# Designing a minibinder against a Bartonella protein adenylyltransferase

Target protein adenylyltransferase: MEHNYFYKNSATLKNKHGIKNPRKLYERCAHETAREAVNFRLEPPPGKFDAAYLRTIHWCLFHNTFEWAGVTRDQPFTFEDGSTACMPAMRPKGYKVPFAVGSQIQRELKKLEQRLTAKNNLQGLSRQEFAANAAEVFTALDHAHPFRKGNGRTQRMFMEKLGQAAGYKIDFSLITKERMTYASIEAMQHNNPEPMKDLFEDITHPQKSLLLKEFISQM

Starting binder: MDEIIEFLEVLAEYAEKSGMPEIAKKLKKMKKEVKKNGFSDKKEIVKYIKVLAAFIKAVRKNNGKYPKITPKLISRVQKVIGELIDILIEM

Backbone model:
Amino acid sequence: MEHNYFYKNSATLKNKHGIKNPRKLYERCAHETAREAVNFRLEPPPGKFDAAYLRTIHWCLFHNTFEWAGVTRDQPFTFEDGSTACMPAMRPKGYKVPFAVGSQIQRELKKLEQRLTAKNNLQGLSRQEFAANAAEVFTALDHAHPFRKGNGRTQRMFMEKLGQAAGYKIDFSLITKERMTYASIEAMQHNNPEPMKDLFEDITHPQKSLLLKEFISQM
Amino acid sequence: MDEIIEFLEVLAEYAEKSGMPEIAKKLKKMKKEVKKNGFSDKKEIVKYIKVLAAFIKAVRKNNGKYPKITPKLISRVQKVIGELIDILIEM
């Protein structure tokens, strides 16, 4: 069932471009998602930050590349070729703690939605309170890992919109890929949320983010 | 303060072992200057941030040699840059 995401006897995901080389697919997908992200940033934030919005973001970013865009990996998806795929269990390669499994995916997304509703989508918080709560939301999305691919880009856009609605600009380009990876591993694999909290404190600070922007181009 | 100085020594050794002797030299010079003067001059702090940014750039270009260690190291360097920026903001 999970092998049906791939072309037969291949490590390449089935895709709307017909690309059979996984590196070329990665490059094409990166180009397509970058273009769609520009368009999506023009849209106003939603009234409700829920699982449906997360799926909408994923669809917008990936609909040109994957047939299953906007469909979570716990749900069976039938390709145009008639095959059906799902992947209810996933584990980050080389790490002990798995992503959410099966029905946990929807339960965790529902819990996240309830938390955001109860906290008025993180609106009206001090910057420090916003950063701490945003780090927790991001970490929860990291663990849920609801899609077969594209979770990082989708959840970063979700956070950008959440910040926009709350009055805090979030620009993930101020963070090296390596810092983001380390913070995610520490939170999920080692139960250490502090690197992720530090990350969100840095990028939500108006003066600090401006200075980070100046120096990041030199990295 | 002592933690940053010790970390600069670790970075210089890492740069030396990784075939980046010019960055190692800058980090050693930075360590000496920080031990002597601390963080009392805005122009010097900006210079220190640029040395650390150059380290990150050099390590990222050396991609593939130490991939599992690099995220933790880069994260700590970027955190130190943030701490230096905090000092600049307060001056």

Every structure and every effect on binding described here is a computational prediction, not a measurement.

## D86E + I89Y

Q: What happens when two residues on the binder's helix 4 grow larger?

A: Predicted binding is greatly reduced, and the starting design stays. D86 forms a salt bridge with the target's K208, while I89 rests against its Q207, K208 and L211. The mutant cannot be placed reliably, so whether the longer acid or the bulky ring is responsible remains open.

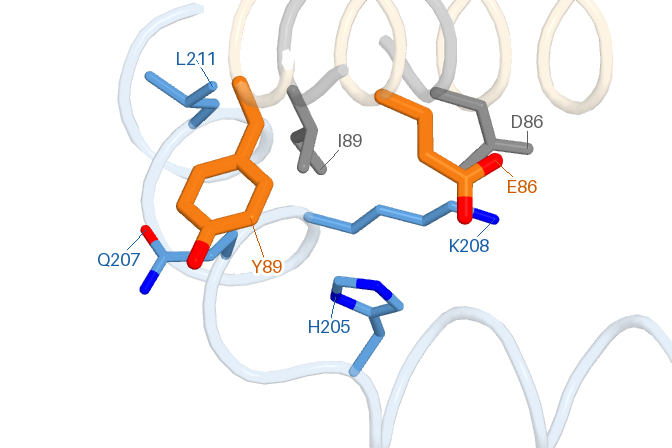
I89Y and D86E near the target's Q207, K208 and L211, with old side chains gray, new ones orange and target residues blue. Throughout, dashed lines are the polar contacts of just the one model drawn; some don't hold up in repeat predictions, and the text doesn't count them.

## I56L + I85V + I89H

Q: How does the binder respond to changing three isoleucines?

A: This mutant is far inferior by the score and is dropped. The isoleucines touch the target's M219 (from position 56), K208, L211 and L212 (from 85), and Q207, K208 and L211 (from 89). A shorter valine and a polar histidine may cover this partly hydrophobic surface poorly, but no dependable pose emerges to confirm it.

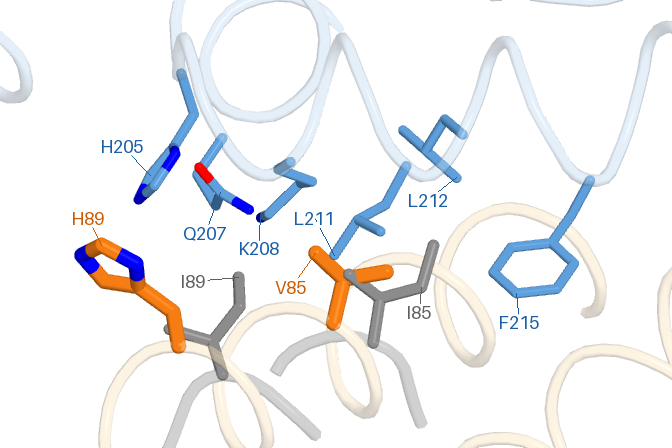
I85V and I89H beside the target's Q207, K208, L211 and L212.

## R60Q + P71I

Q: What follows from changing two binder residues that face the target's E178?

A: Predicted binding is improved, making this the best design so far. On helix 3, Q60 replaces arginine's salt bridge to the target's E178 with a hydrogen bond and packing. On helix 4, proline touches only that glutamate, whereas I71 also reaches the target's T181 and Y182. The wider nonpolar contact plausibly helps, though either mutation could contribute.

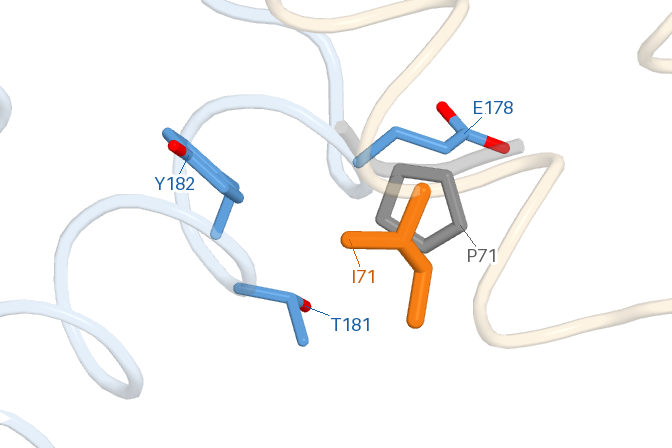
P71I beside the target's E178, T181 and Y182.

## I85M + D86R

Q: What do methionine and a reversed charge do on helix 4?

A: The calculation strongly disfavors the pair, which is discarded. No trustworthy pose remains. Arginine would put a positive charge where D86 pairs with the target's K208, and flexible methionine may fit the target's L211 and L212 less snugly than isoleucine.

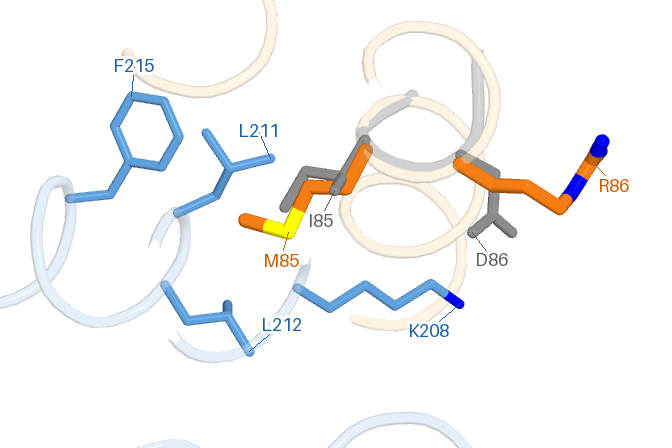
I85M and D86R near the target's K208, L211 and L212.

## K50H + N63D + I71G

Q: How do histidine, aspartate and glycine fare at these positions?

A: The mutant is expected to be a much weaker binder and is not kept. H50 still meets the target's F215, and the binder's loop position 63 loses only a faint touch on the target's K177. G71, however, gives up the target's T181 and merely grazes its E178 and Y182. That lost packing is the likeliest cause, and glycine also tends to destabilize helices.

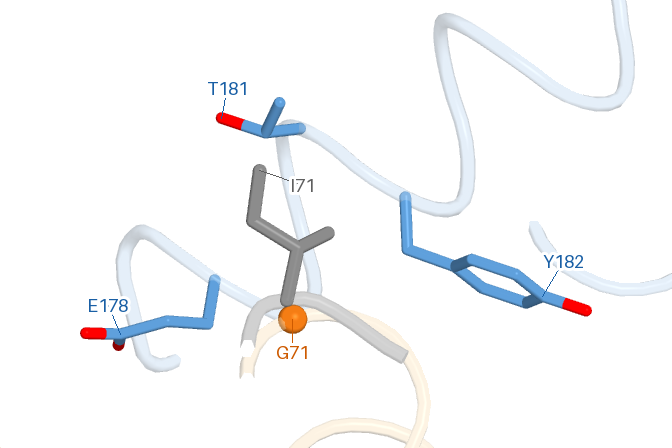
I71G beside the target's E178, T181 and Y182.

## K72N + I85L

Q: What is the effect of a shorter polar residue and an isomer of isoleucine?

A: Together they are predicted to diminish binding, so neither stays. N72 keeps the target's Y182, and L85 keeps its K208, L211 and L212. Elsewhere, contacts come and go: the binder's Y66 finds the target's E178, but I56 and I71 lose the target's M219 and T181, respectively. A subtle shift in fit is possible, with no clear culprit.

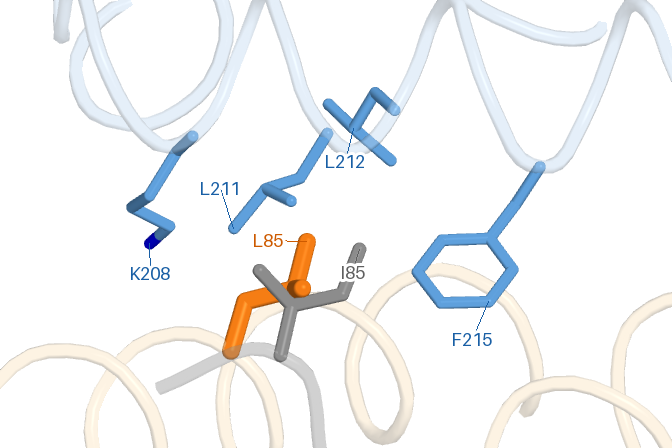
I85L among the target's K208, L211, L212 and F215.

## I56V + I85V

Q: What if two isoleucines each lose a carbon?

A: Predicted binding is reduced, and both isoleucines are retained. V56 still touches the target's M219, while V85 trades the target's L212 for F215. The smaller side chains may fill the hydrophobic interface less completely.

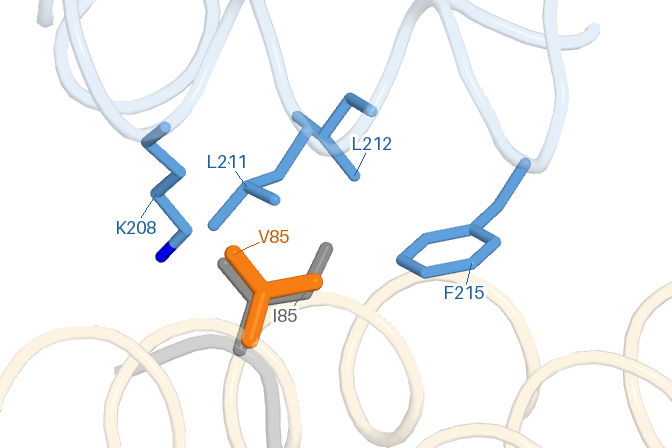
I85V facing the target's K208, L211, L212 and F215.

## A53G + D86P + I89V

Q: How do glycine, proline and valine behave within the binder's helices?

A: The calculation heavily disfavors this mutant, and it is set aside. Beforehand, A53 touches the target's M219, D86 pairs with its K208, and I89 meets its Q207, K208 and L211. Afterward, no credible pose is found. Proline cannot donate a backbone hydrogen bond and may distort helix 4, while glycine may loosen helix 3.

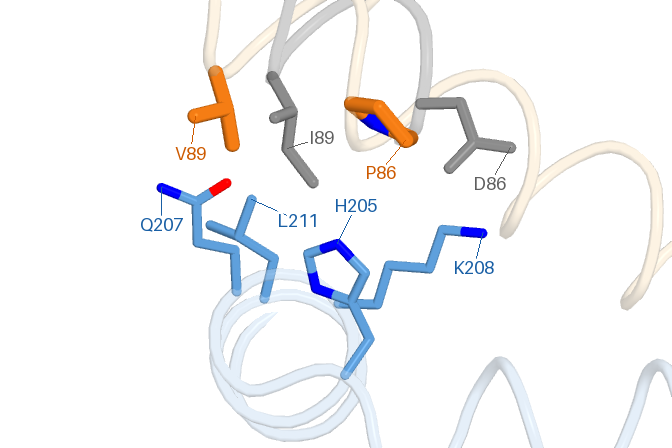
I89V and D86P near the target's Q207, K208 and L211.

## K50V + G82A

Q: What comes of placing small nonpolar residues at positions 50 and 82?

A: Predicted binding is essentially unchanged, so the best design so far stands. Valine packs against the target's F215 as lysine does. G82's backbone hydrogen bond to the target's K208 gives way to A82's glancing contact with that lysine and the target's D202. The binder's Q78 also switches a hydrogen bond from the target's T176 to R179. These changes may be minor or may cancel.

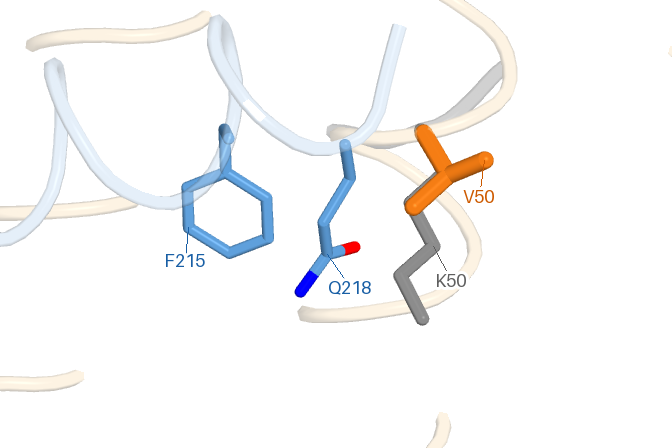
K50V next to the target's F215 and Q218.

## S75A + G82F

Q: What happens when helix 4 loses a hydroxyl and gains an aromatic ring?

A: The pair is predicted to boost binding and joins the best design so far. A75 retains serine's contacts with the target's R179 and Y182, and alanine suits a helix. F82 exchanges glycine's backbone hydrogen bond for packing against the target's D202, K208 and L212, probably filling space that alanine could not. The binder's K50 also gains a hydrogen bond to the target's Q218, so the credit cannot be assigned to the ring alone.

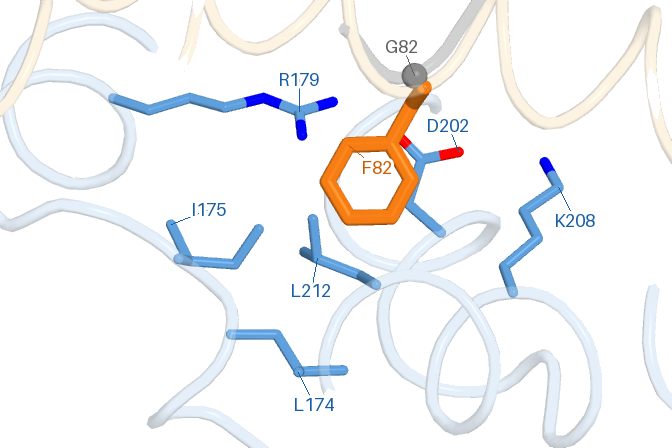
G82F amid the target's I175, D202, K208 and L212.

## K68A + K79E + F82I

Q: What results from replacing two lysines and the phenylalanine?

A: Predicted binding falls sharply, and all three mutations are rejected. A68 no longer reaches the target's Y95. K79 touches the target's D198 and forms a salt bridge with its D202, whereas E79 only brushes its R179, perhaps repelled by those acids. I82 keeps the target's D202 and L212 but loses K208. Each loss could matter.

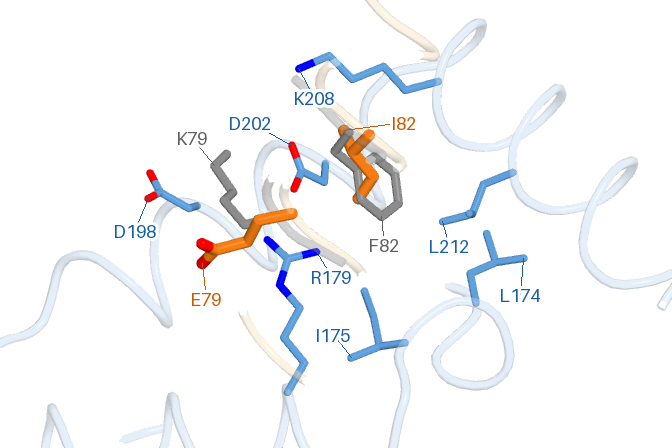
F82I and K79E near the target's R179, D198, D202 and K208.

## K68V + Q78K

Q: How does the binder fare with valine at 68 and lysine at 78?

A: A much weaker binder is expected, and the mutant is abandoned. K68 lies against the target's Y95, while Q78 hydrogen-bonds to the target's L174 backbone and packs against its I175 and R179. The mutant has no reliable pose. Lysine lacks glutamine's ability to both donate and accept hydrogen bonds and would bring positive charge near that arginine, though K68V may share the blame.

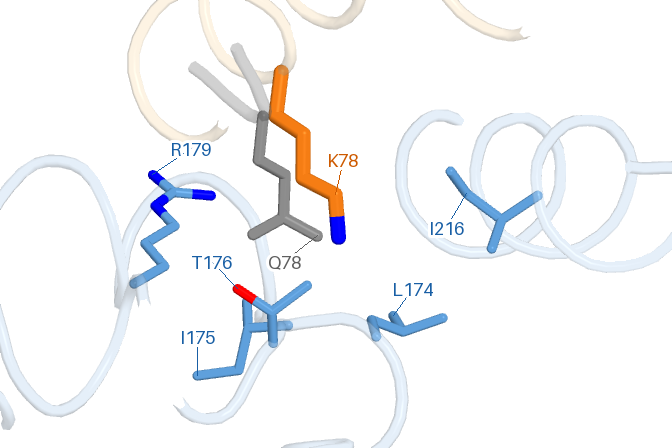
Q78K near the target's L174, I175, T176 and R179.

## K79M + I89T

Q: What does removing one charge and adding one hydroxyl do?

A: The mutant is inferior by the score and is not carried forward. M79 packs against the target's R179 and Y182 but forfeits the salt bridge to its D202. T89 only skims the target's Q207 and L211, where isoleucine packs. Removing lysine's charge from beside the target's R179 apparently does not offset these losses.

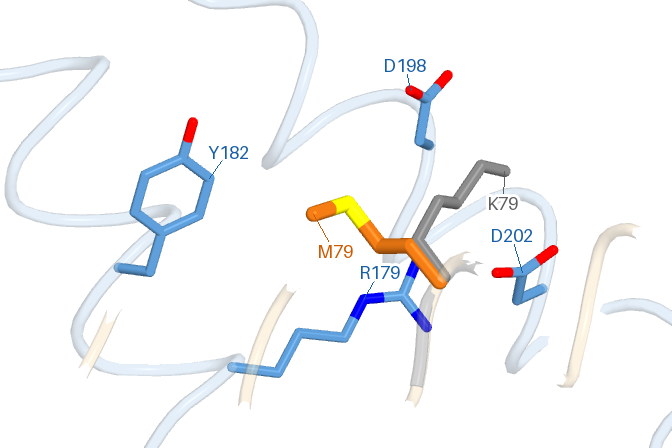
K79M among the target's R179, Y182, D198 and D202.

## K68M + I74Y

Q: What changes with methionine at 68 and tyrosine at 74?

A: Predicted binding is far lower, so the best design so far is unaltered. M68 has no lasting target contact, and Y74 keeps the target's E178 but loses T176. The binder's Q60 also loses its hydrogen bond and K79 its salt bridge, suggesting that the larger ring may push the binder out of position.

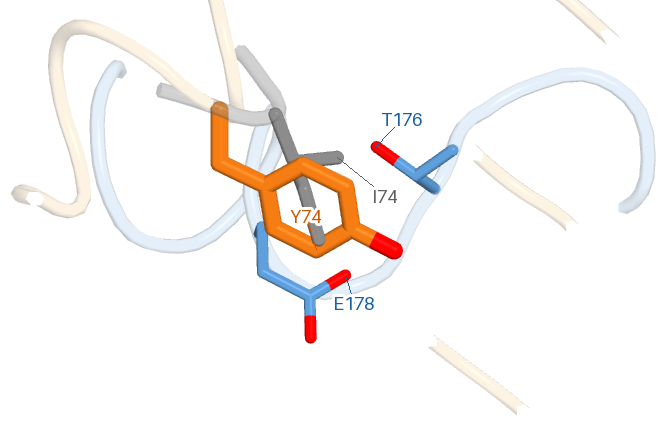
I74Y beside the target's T176 and E178.

## V46E + A53L + D86G

Q: What is the outcome of two mutations on helix 3 and a glycine on helix 4?

A: The calculation favors this mutant, and all three mutations are kept. E46 touches the target's F215 as valine does. L53 adds that ring to alanine's contact with the target's M219, plausibly improving hydrophobic packing. G86 gives up the salt bridge to the target's K208, so that bridge appears dispensable here. The binder's F82 and L88 also gain the target's I175 and L211, respectively.

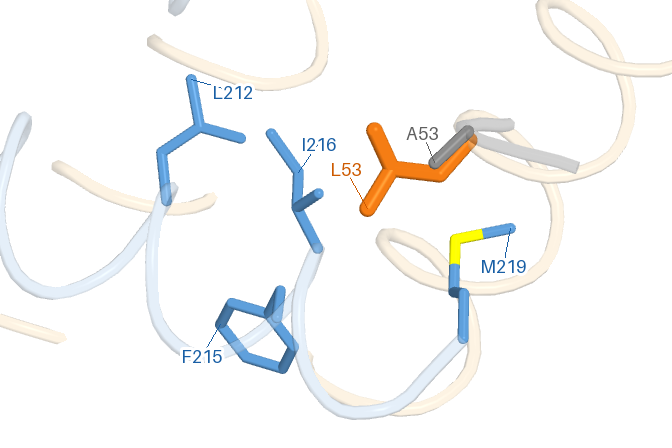
A53L near the target's L212, F215, I216 and M219.

## The final design

The best design overall carries V46E + A53L + R60Q + P71I + S75A + G82F + D86G. Its interface is confidently modelled, and its predicted binding is far better than the starting design's.

Final binder: MDEIIEFLEVLAEYAEKSGMPEIAKKLKKMKKEVKKNGFSDKKEIEKYIKVLLAFIKAVQKNNGKYPKITIKLIARVQKVIFELIGILIEM

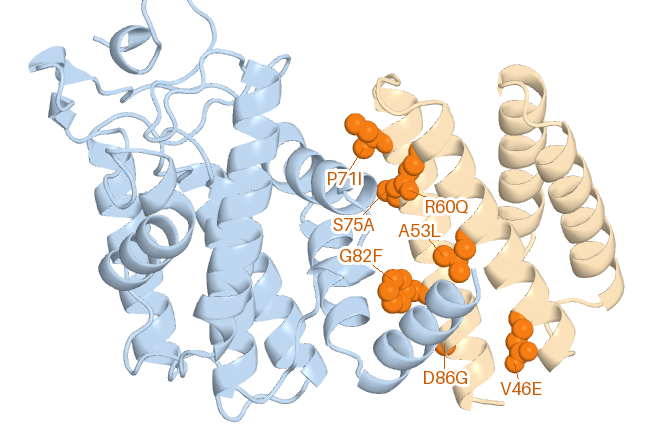
The final complex, with the target pale blue, the binder pale orange and side chains that differ from the start as orange spheres.

## What this target wants

The predictions favor nonpolar packing from helices 3 and 4, although mutations made in groups leave individual contributions uncertain. The binder's I49, L53, I85 and L88 together cover the target's L211, L212, F215 and M219, with I89 alongside. An aromatic residue suits binder position 82, between the target's I175 and L212. Isoleucines at 71 and 74 and a small residue at 75 suit the target's surface from T176 to Y182.

Among the binder's polar residues, the favored design has Q60 bonding to the target's E178, Q78 to its L174 and T176 backbone, and K79 pairing with its D202. Every mutant that replaces the binder's K68, which lies against the target's Y95, is disfavored, though always alongside other changes.

The calculations argue against glycine at 71, a bulky ring at 74, lysine at 78, losing the positive charge at 79, proline or arginine at 86, and replacing the isoleucines at 85 and 89.